User: What surface of the DRTGG domain-containing protein does this antibody Fv cover?

Target: MRFPDISSCLECEEYHRGEAYESAVVEYVTAGDLMSEVLVFDKENLLLITALNSEQTLRTAHVVDALGVVLVNGKRPSDAMIKLASEMGISLLSTKKTLFDTCVALHYLISKAECGA

Starting Fv: VH: DVQLQESGPSLVKPSQTLSLTCSVTGDSLTNSSKSWIRKFPGNRLEYMGYVKTNGATYYNPSLKSRISITRDTSKNQYYLDLNSVTTEDTATYYCANHPGRYWGQGTLVTVSA VL: DIVLTQSPATLSVTPGNSVSLSCRASQSIGNFLHWYQQKSHESPRLLIKAATSRESGIPSRFSGSGSGTDFTLSINSVETEDFGMYFCQQKWDQHSTFGGGTKLEIK

Co-folded model of the target and the binder:
């Protein structure tokens, strides 16, 4: 999966595009709000899906070397979060979808099924 | 299995550029961030910088004027260049991956006239 | 820079006894602290990530605790293979830093 397809599929608001946004390949997705469980995740080319709208989310994403973060439930990140995402080179997106619906949509995208336009 | 291996000169003269190569096997440079760390005599560790999977770099501010980290994804190698070295740059240099699980063996670089 | 102060600098212990190693940060870093072991002639080995999460393959006698500014690495029933250097590292900032280390040696 690539970020333009993810953004289109999830109808995202894009708050920061990480470097090489269009060419980066997301290979794993983790979803959850308990950052202590995310921090121990050991997968590469990771996308983090969460309702946790805080700077902690970006610092966790940085430690686990995530390519990006999608905030669910229409959450709007603060200016401080956007600045942190920019400094860390992490894509920061938001979707109005719930956590479950976001995961389902990305599952179809991973399986090469297209999301409905 | 993932392996990282440092290579380069063990002796560099003051004012020259220290150039090291990290060869990576069992992993791709596009799969995780790669970093350089050095250990000074007396056991002090210093984080030098990293290159992310998308090619973006970060450098330690104390080294920012002298350091360059580059990569060649076709060779699965990444590089450290440290310009204008002094005897204070004598250290064991390590390459490592994120999250810091895999490190090279380290290579001692001595800066001496 | 975020300064990590490790204490004591050297800790002598008889095998079988338990020890605690301290790492103190100059500002709050949440739980973004990692612990490493480095034995002679070896590269650093990751022990604990995120202050409390033991890395795969690390013996259960190693445990981490703390958050904010004060962190502890505990070793229950020290074994002879545990002697060496221990470092803490913060990843709160892009500019990651290490503590000065604690040398664990046989009493």
């Amino acid at each position: 999966m690539r970020f333009p397809d993810i953004s289109s599929c999830l109808e995202c608001e894009e708050y920061h595009r990480g470097e090489a946004y269009e060419s980066a390949v997301v290979e794993y997705v983790t979803a959850g709000d308990l950052m202590s469980e995310v921090l121990v995740f050991d997968k590469e080319n990771l996308l983090l899906i969460t309702a946790l709208n805080s700077e902690q989310t970006l610092r966790t994403a940085h430690v686990v070397d995530a390519l990006g973060v999608v905030l669910v439930n229409g959450k709007r990140p603060s200016d401080a979060m956007i600045k942190l995402a920019s400094e860390m080179g992490i894509s920061l997106l938001s979707t109005k979808k719930t956590l479950f619906d976001t995961c389902v949509a990305l599952h179809y995208l991973i399986s090469k099924a297209e999301c409905g336009a | 299995d993932v392996q990282l291996q440092e290579s380069g000169p063990s002796l560099v003269k003051p004012s020259q550029t220290l150039s090291l190569t990290c060869s990576v096997t069992g992993d791709s440079l596009t799969n995780s961030s790669k970093s350089w760390i050095r250990k000074f005599p007396g056991n002090r560790l210093e984080y030098m910088g990293y290159v992310k999977t998308n090619g973006a770099t970060y450098y330690n501010p104390s080294l920012k004027s002298r350091i360059s980290i580059t990569r060649d994804t076709s060779k699965n190698q990444y590089y450290l260049d440290l310009n204008s070295v002094t005897t204070e740059d004598t250290a064991t240099y390590y390459c490592a991956n994120h999250p810091g699980r895999y490190w090279g063996q380290g290579t001692l670089v001595t800066v001496s006239a | 820079d975020i300064v990590l102060t490790q204490s004591p600098a050297t800790l002598s212990v008889t095998p079988g006894n338990s020890v605690s190693l301290s790492c103190r940060a100059s500002q709050s870093i949440g739980n973004f602290l990692h612990w490493y072991q480095q034995k002679s002639h070896e590269s650093p080995r990751l022990l604990i990530k995120a202050a409390t999460s033991r890395e795969s393959g690390i013996p259960s006698r190693f445990s981490g605790s703390g958050s904010g500014t004060d962190f502890t690495l505990s070793i229950n029933s020290v074994e002879t293979e545990d002697f060496g250097m221990y470092f803490c590292q913060q990843k709160w900032d892009q500019h990651s830093t290490f503590g000065g280390g604690t040398k664990l040696e046989i009493k």

Model: It covers a helical patch including L39, V40, R59, H62 and V63, bordered by the acidic loop residues E19, D42, E44 and D65. Binder residues are marked HC (heavy chain) or LC (light chain), unmarked residues are the target's, and numbering is sequential along each chain. Every structure and binding outcome here is computed, and none is measured.

User: What does HC P to K at position 99 do?

Model: Predicted binding is stronger. In CDR-H3, the proline has no stable contact, whereas lysine forms a salt bridge with E44, hydrogen-bonds to the K43 backbone and rests against V64 and D65. Its positive charge probably suits this acidic edge. This candidate becomes the parent, the best design so far, on which further substitutions are made.

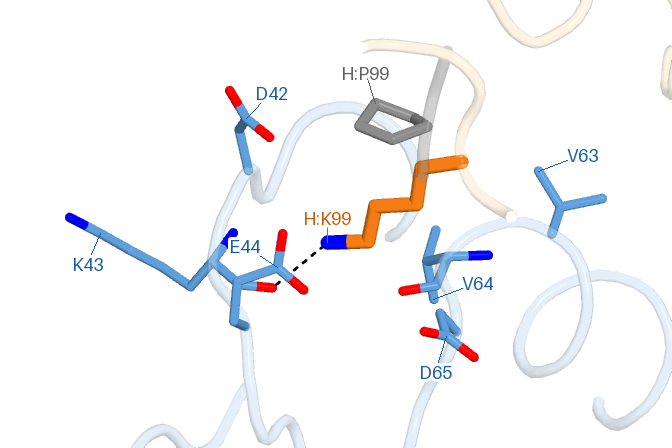
HC P to K at position 99 near target K43, E44 and D65, with the old side chain gray, the new one orange and target residues blue. Each close-up shows one of several predicted models, with close polar atoms joined by dashes; the text goes by what most predictions agree on, which may be fewer bonds.

User: And HC K to Y at position 99?

Model: Predicted affinity is lower. Tyrosine lies against D42 and V64 but gives up the salt bridge and backbone hydrogen bond, suggesting that bulk cannot replace charge here. The lysine stays.

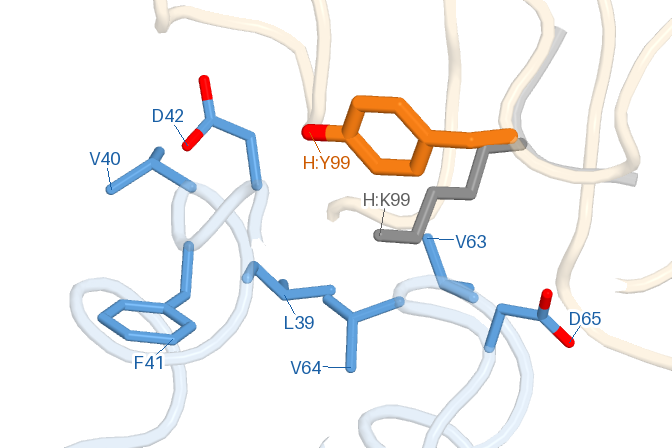
HC K to Y at position 99, with target D42, V64 and D65.

User: What about HC S to E at position 33 with LC D to P at position 93?

Model: Predicted binding is far weaker, and the complex cannot be modelled reliably. In the parent, HC S33 in CDR-H1 hydrogen-bonds to D65, while LC D93 only grazes R59 and H62. Glutamate might repel D65, or proline might distort CDR-L3. Neither is kept.

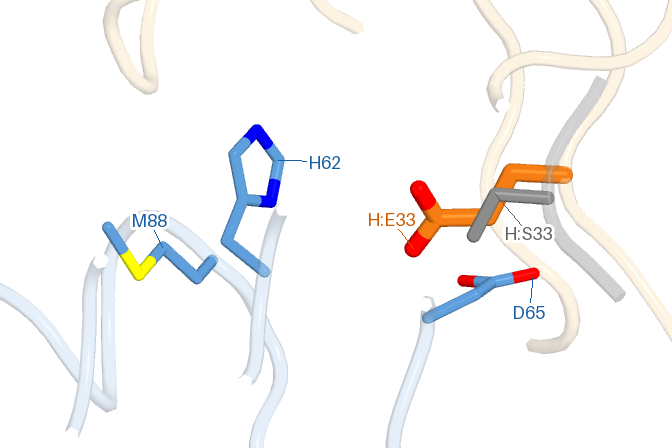
HC S to E at position 33, with target H62, D65 and M88.

User: Suppose the LC takes F to V at position 32 and D to E at position 93?

Model: Predicted binding is reduced, so the parent stands. The CDR-L1 phenylalanine spans R59, T60 and V63, but valine reaches only V63. LC E93 stays as peripheral as the aspartate, making lost ring coverage the likelier cause.

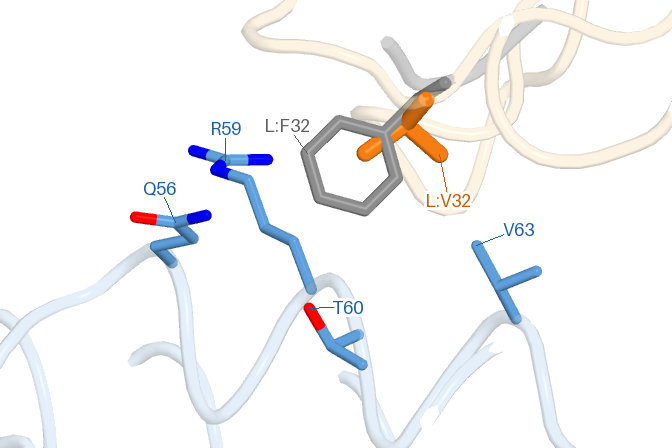
LC F to V at position 32, with target R59, T60 and V63.

User: How does HC R to P at position 101 fare?

Model: It is predicted to be very harmful and is dropped. No reliable pose emerges. The arginine only brushes D42 in the parent, so contacts hardly explain this; proline may disturb the shape of CDR-H3.

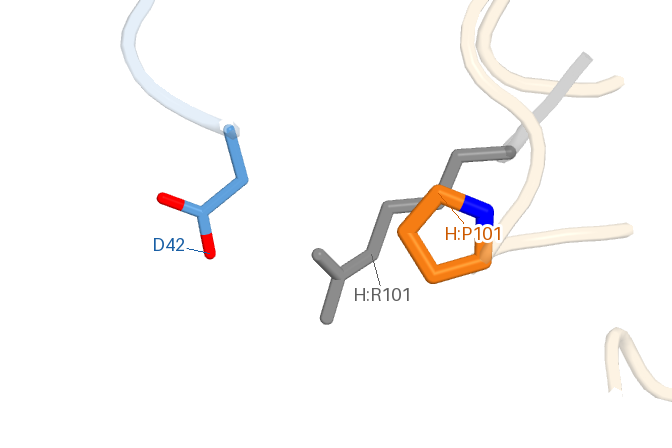
HC R to P at position 101, with target D42.

User: What happens with LC K to V at position 91 and W to Y at position 92?

Model: Predicted binding is improved, making this the new parent. In CDR-L3, lysine hardly reaches H62 and V63, while valine settles against V63, a plausible hydrophobic match. Tyrosine, like tryptophan, lies along R59 and hydrogen-bonds to it through its own backbone.

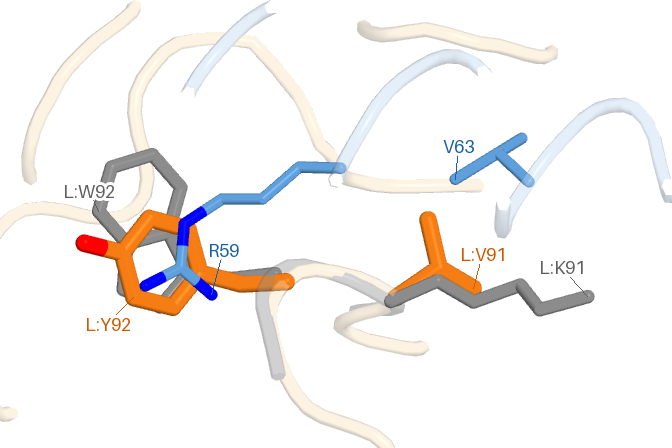
LC K to V at position 91 and W to Y at position 92, with target R59 and V63.

User: And HC N to T at position 31 plus Y to H at position 50?

Model: Predicted binding is essentially unchanged, and the parent stays. Threonine loses the hydrogen bond to N45, and histidine makes less contact with H62. New contacts elsewhere, including LC F32 with Q56, may compensate.

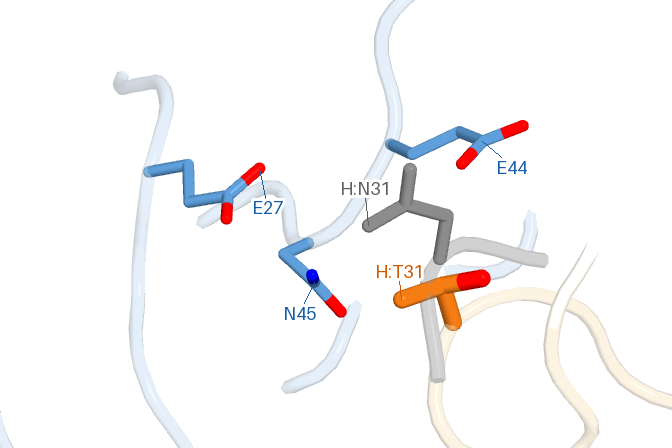
HC N to T at position 31, with target E27, E44 and N45.

User: What about HC S to K at position 32?

Model: It is predicted to be harmless, with no gain to carry forward. Serine skims E44 and D65; lysine leans on E44 without forming a salt bridge. Merely placing a charge near acids seems insufficient.

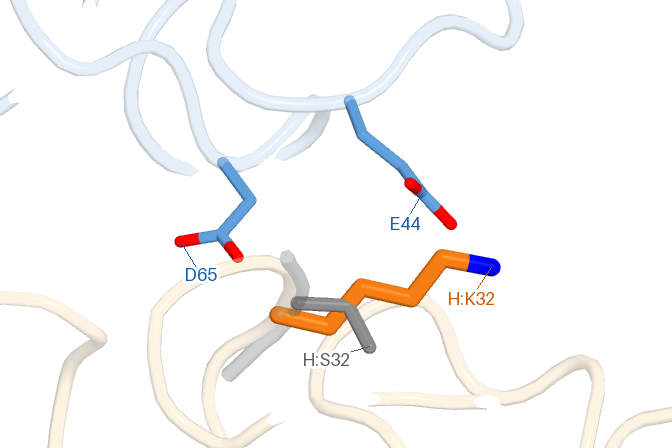
HC S to K at position 32, with target E44 and D65.

User: And HC T to S at position 53 with LC Y back to W at position 92?

Model: Predicted affinity is about the same, so the parent remains. Both small CDR-H2 residues scarcely reach N45 and L67, and both rings engage R59 alike. This hints that LC V91 supplied the earlier gain, though it is not tested alone.

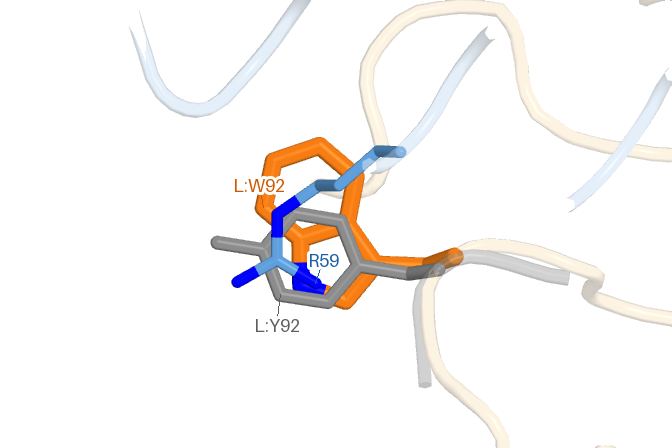
LC Y to W at position 92, with target R59.

User: How about HC S to A at position 32 and A to P at position 56?

Model: Predicted binding hardly changes, and neither is adopted. Alanine stays at the fringe of E44 and D65, as serine does, and proline preserves the contact with E19.

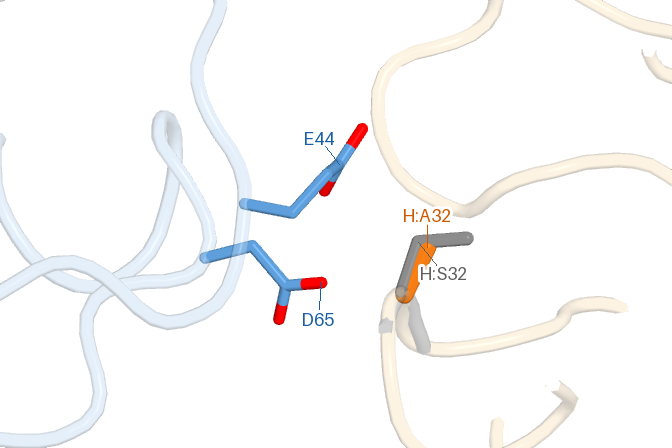
HC S to A at position 32, with target E44 and D65.

User: What comes of HC T to V at position 30 with LC Q to D at position 94?

Model: Predicted affinity is much lower, and the candidate is dropped. Valine keeps threonine's backbone hydrogen bond to N45. The shorter aspartate hydrogen-bonds to H62, but loses glutamine's bond to the E87 backbone and its contact with E87 and M88. That loss, along with a negative charge near E87, is the likelier cause.

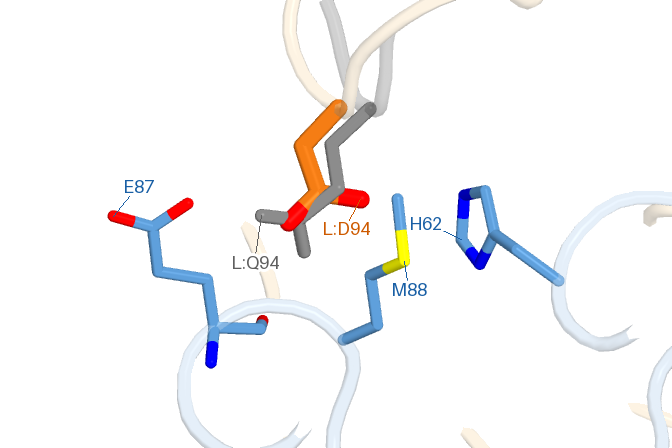
LC Q to D at position 94, with target H62, E87 and M88.

User: And HC K to S at position 99?

Model: Predicted binding is weaker. In this parent, lysine forms salt bridges with D42 and E44 and contacts K43, V64 and D65, while serine holds nothing steadily. The position appears to need both reach and charge, and lysine stays.

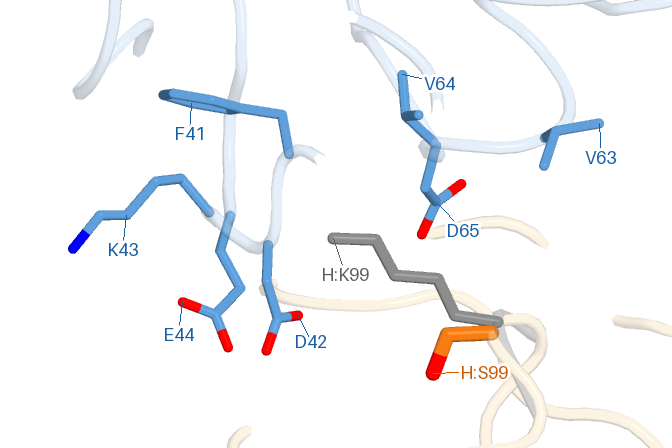
HC K to S at position 99, with target D42, K43, E44, V64 and D65.

User: What about HC T to Y at position 30 with LC D to V at position 93?

Model: The pair is predicted to be harmful and is not kept. Tyrosine loses the backbone hydrogen bond to N45, and valine cannot form the salt bridge that LC D93 makes with R59 in this parent. Either loss could matter.

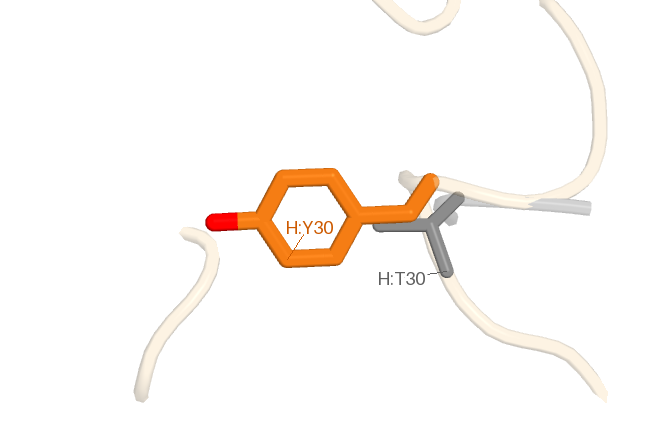
HC T to Y at position 30, with no target residue close enough to be drawn.

User: And HC T to Q at position 30 alone?

Model: Predicted binding is about unchanged, leaving the parent in place. The N45 bond goes here too, while HC A56 gains a backbone hydrogen bond to E19. The N45 bond thus looks dispensable, which points tentatively to LC position 93 in the previous candidate.

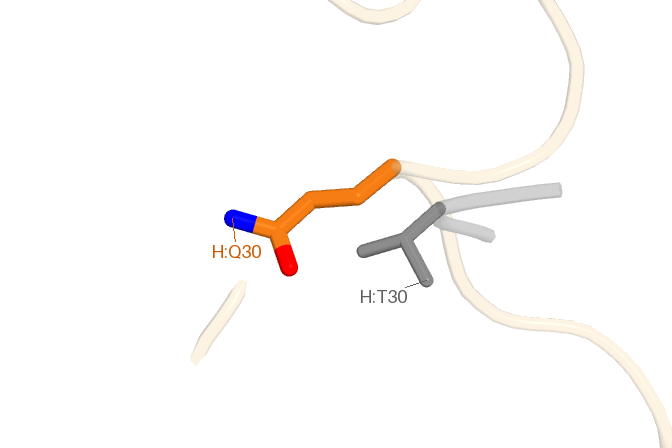
HC T to Q at position 30, with no target residue near enough to show.

User: What do HC T to K at position 53 and N to G at position 54 do?

Model: Predicted binding is far stronger, and this candidate becomes the parent. Where threonine only skirts N45 and L67, lysine forms salt bridges with E44 and D65 and hydrogen-bonds to the D65 backbone. Glycine gives up asparagine's contacts with E19, but its backbone and that of HC G55 now hydrogen-bond to that residue. Charge pairing and a more flexible CDR-H2 turn may both contribute.

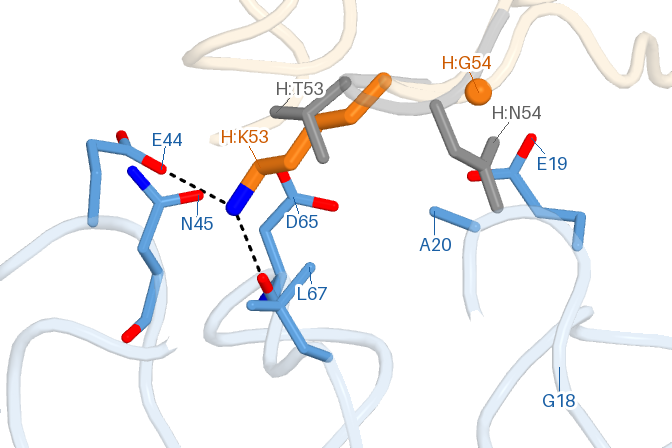
HC T to K at position 53 and N to G at position 54, with target E19, E44 and D65.

User: How does HC S to A at position 32 fare on this parent?

Model: It is predicted to be harmless, but is not adopted. Alanine loosens serine's contact with E44, and HC N31 loses its hold on E44 and N45, so these contacts seem to matter little.

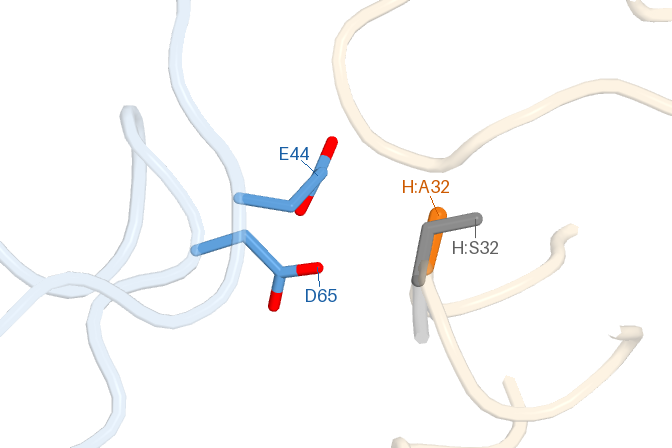
HC S to A at position 32, beside target E44 and D65.

User: And HC K to V at position 53 with LC Y to K at position 92?

Model: Predicted affinity is roughly unchanged, so the parent stays. Valine loses the salt bridges with E44 and D65, LC K92 retains tyrosine's contacts with R59, and HC K52 gains contact with M88 and G89. The contacts do not readily explain this tolerance, which cautions against crediting HC K53 alone for the earlier gain.

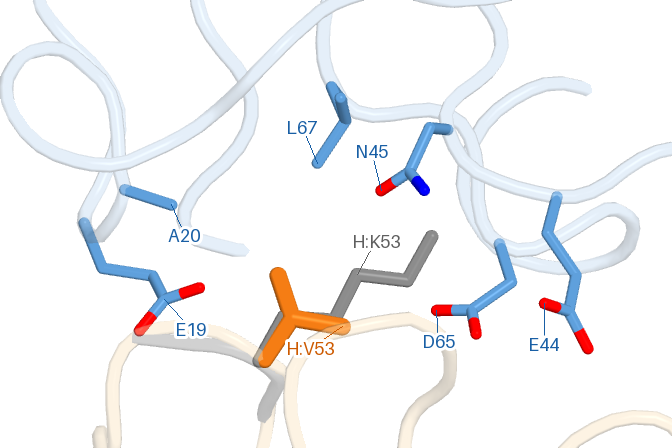
HC K to V at position 53, with target E19, E44, D65 and L67.

User: What about LC N to L at position 31 and K to W at position 49?

Model: Predicted binding is greatly reduced, and both are discarded. Leucine loses asparagine's faint contact with S36 and L39. At the framework position, tryptophan presses on L39 and V40, which lysine only brushes, while HC K53 loses its E44 salt bridge. The bulky ring may shift the pose, or the lost charge near D42 may matter.

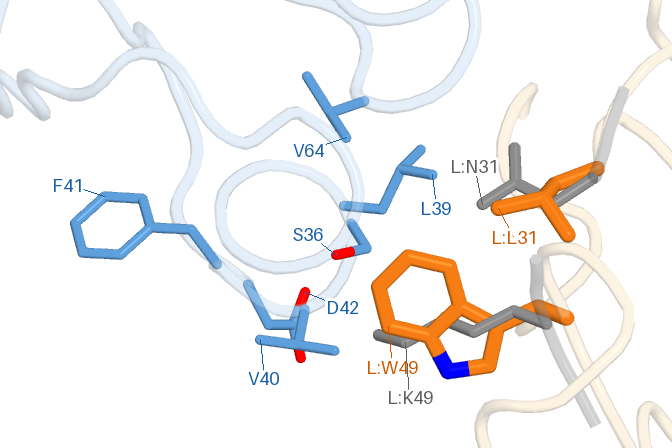
LC N to L at position 31 and K to W at position 49, with target L39, V40 and D42.

User: Which design is best overall, and what does this target want?

Model: The best carries HC K53, G54 and K99 with LC V91 and Y92, and its predicted binding is far stronger than the starting design's.

Final Fv: VH: DVQLQESGPSLVKPSQTLSLTCSVTGDSLTNSSKSWIRKFPGNRLEYMGYVKKGGATYYNPSLKSRISITRDTSKNQYYLDLNSVTTEDTATYYCANHKGRYWGQGTLVTVSA VL: DIVLTQSPATLSVTPGNSVSLSCRASQSIGNFLHWYQQKSHESPRLLIKAATSRESGIPSRFSGSGSGTDFTLSINSVETEDFGMYFCQQVYDQHSTFGGGTKLEIK

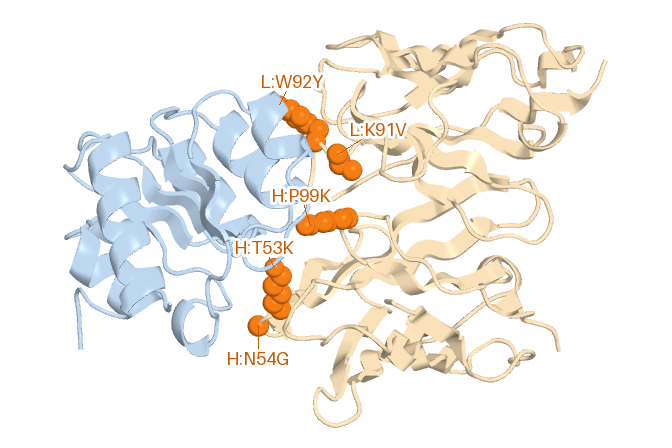
The final complex, with the target pale blue, the binder pale orange and side chains that differ from the start as orange spheres.

The predictions favor a long, positive side chain at HC position 99, facing the acidic edge around E44. They also favor HC K53 with G54, placing charge by E44 and D65 and backbone by E19, although that lysine may be replaceable. Over the helical patch, they favor an aromatic ring at LC position 32 and a small hydrophobic residue at LC position 91, against V63. Paired substitutions suggest keeping the small, polar HC S33 by D65, the acidic LC D93 by R59 and the longer, neutral LC Q94 by E87 and M88. HC position 32 and LC position 92 look tolerant.

The predictions argue against uncharged residues at HC position 99 and proline at HC position 101. Less certainly, they disfavor acids at HC position 33 or LC position 94, proline at LC position 93, and tryptophan at LC position 49 combined with leucine at LC position 31.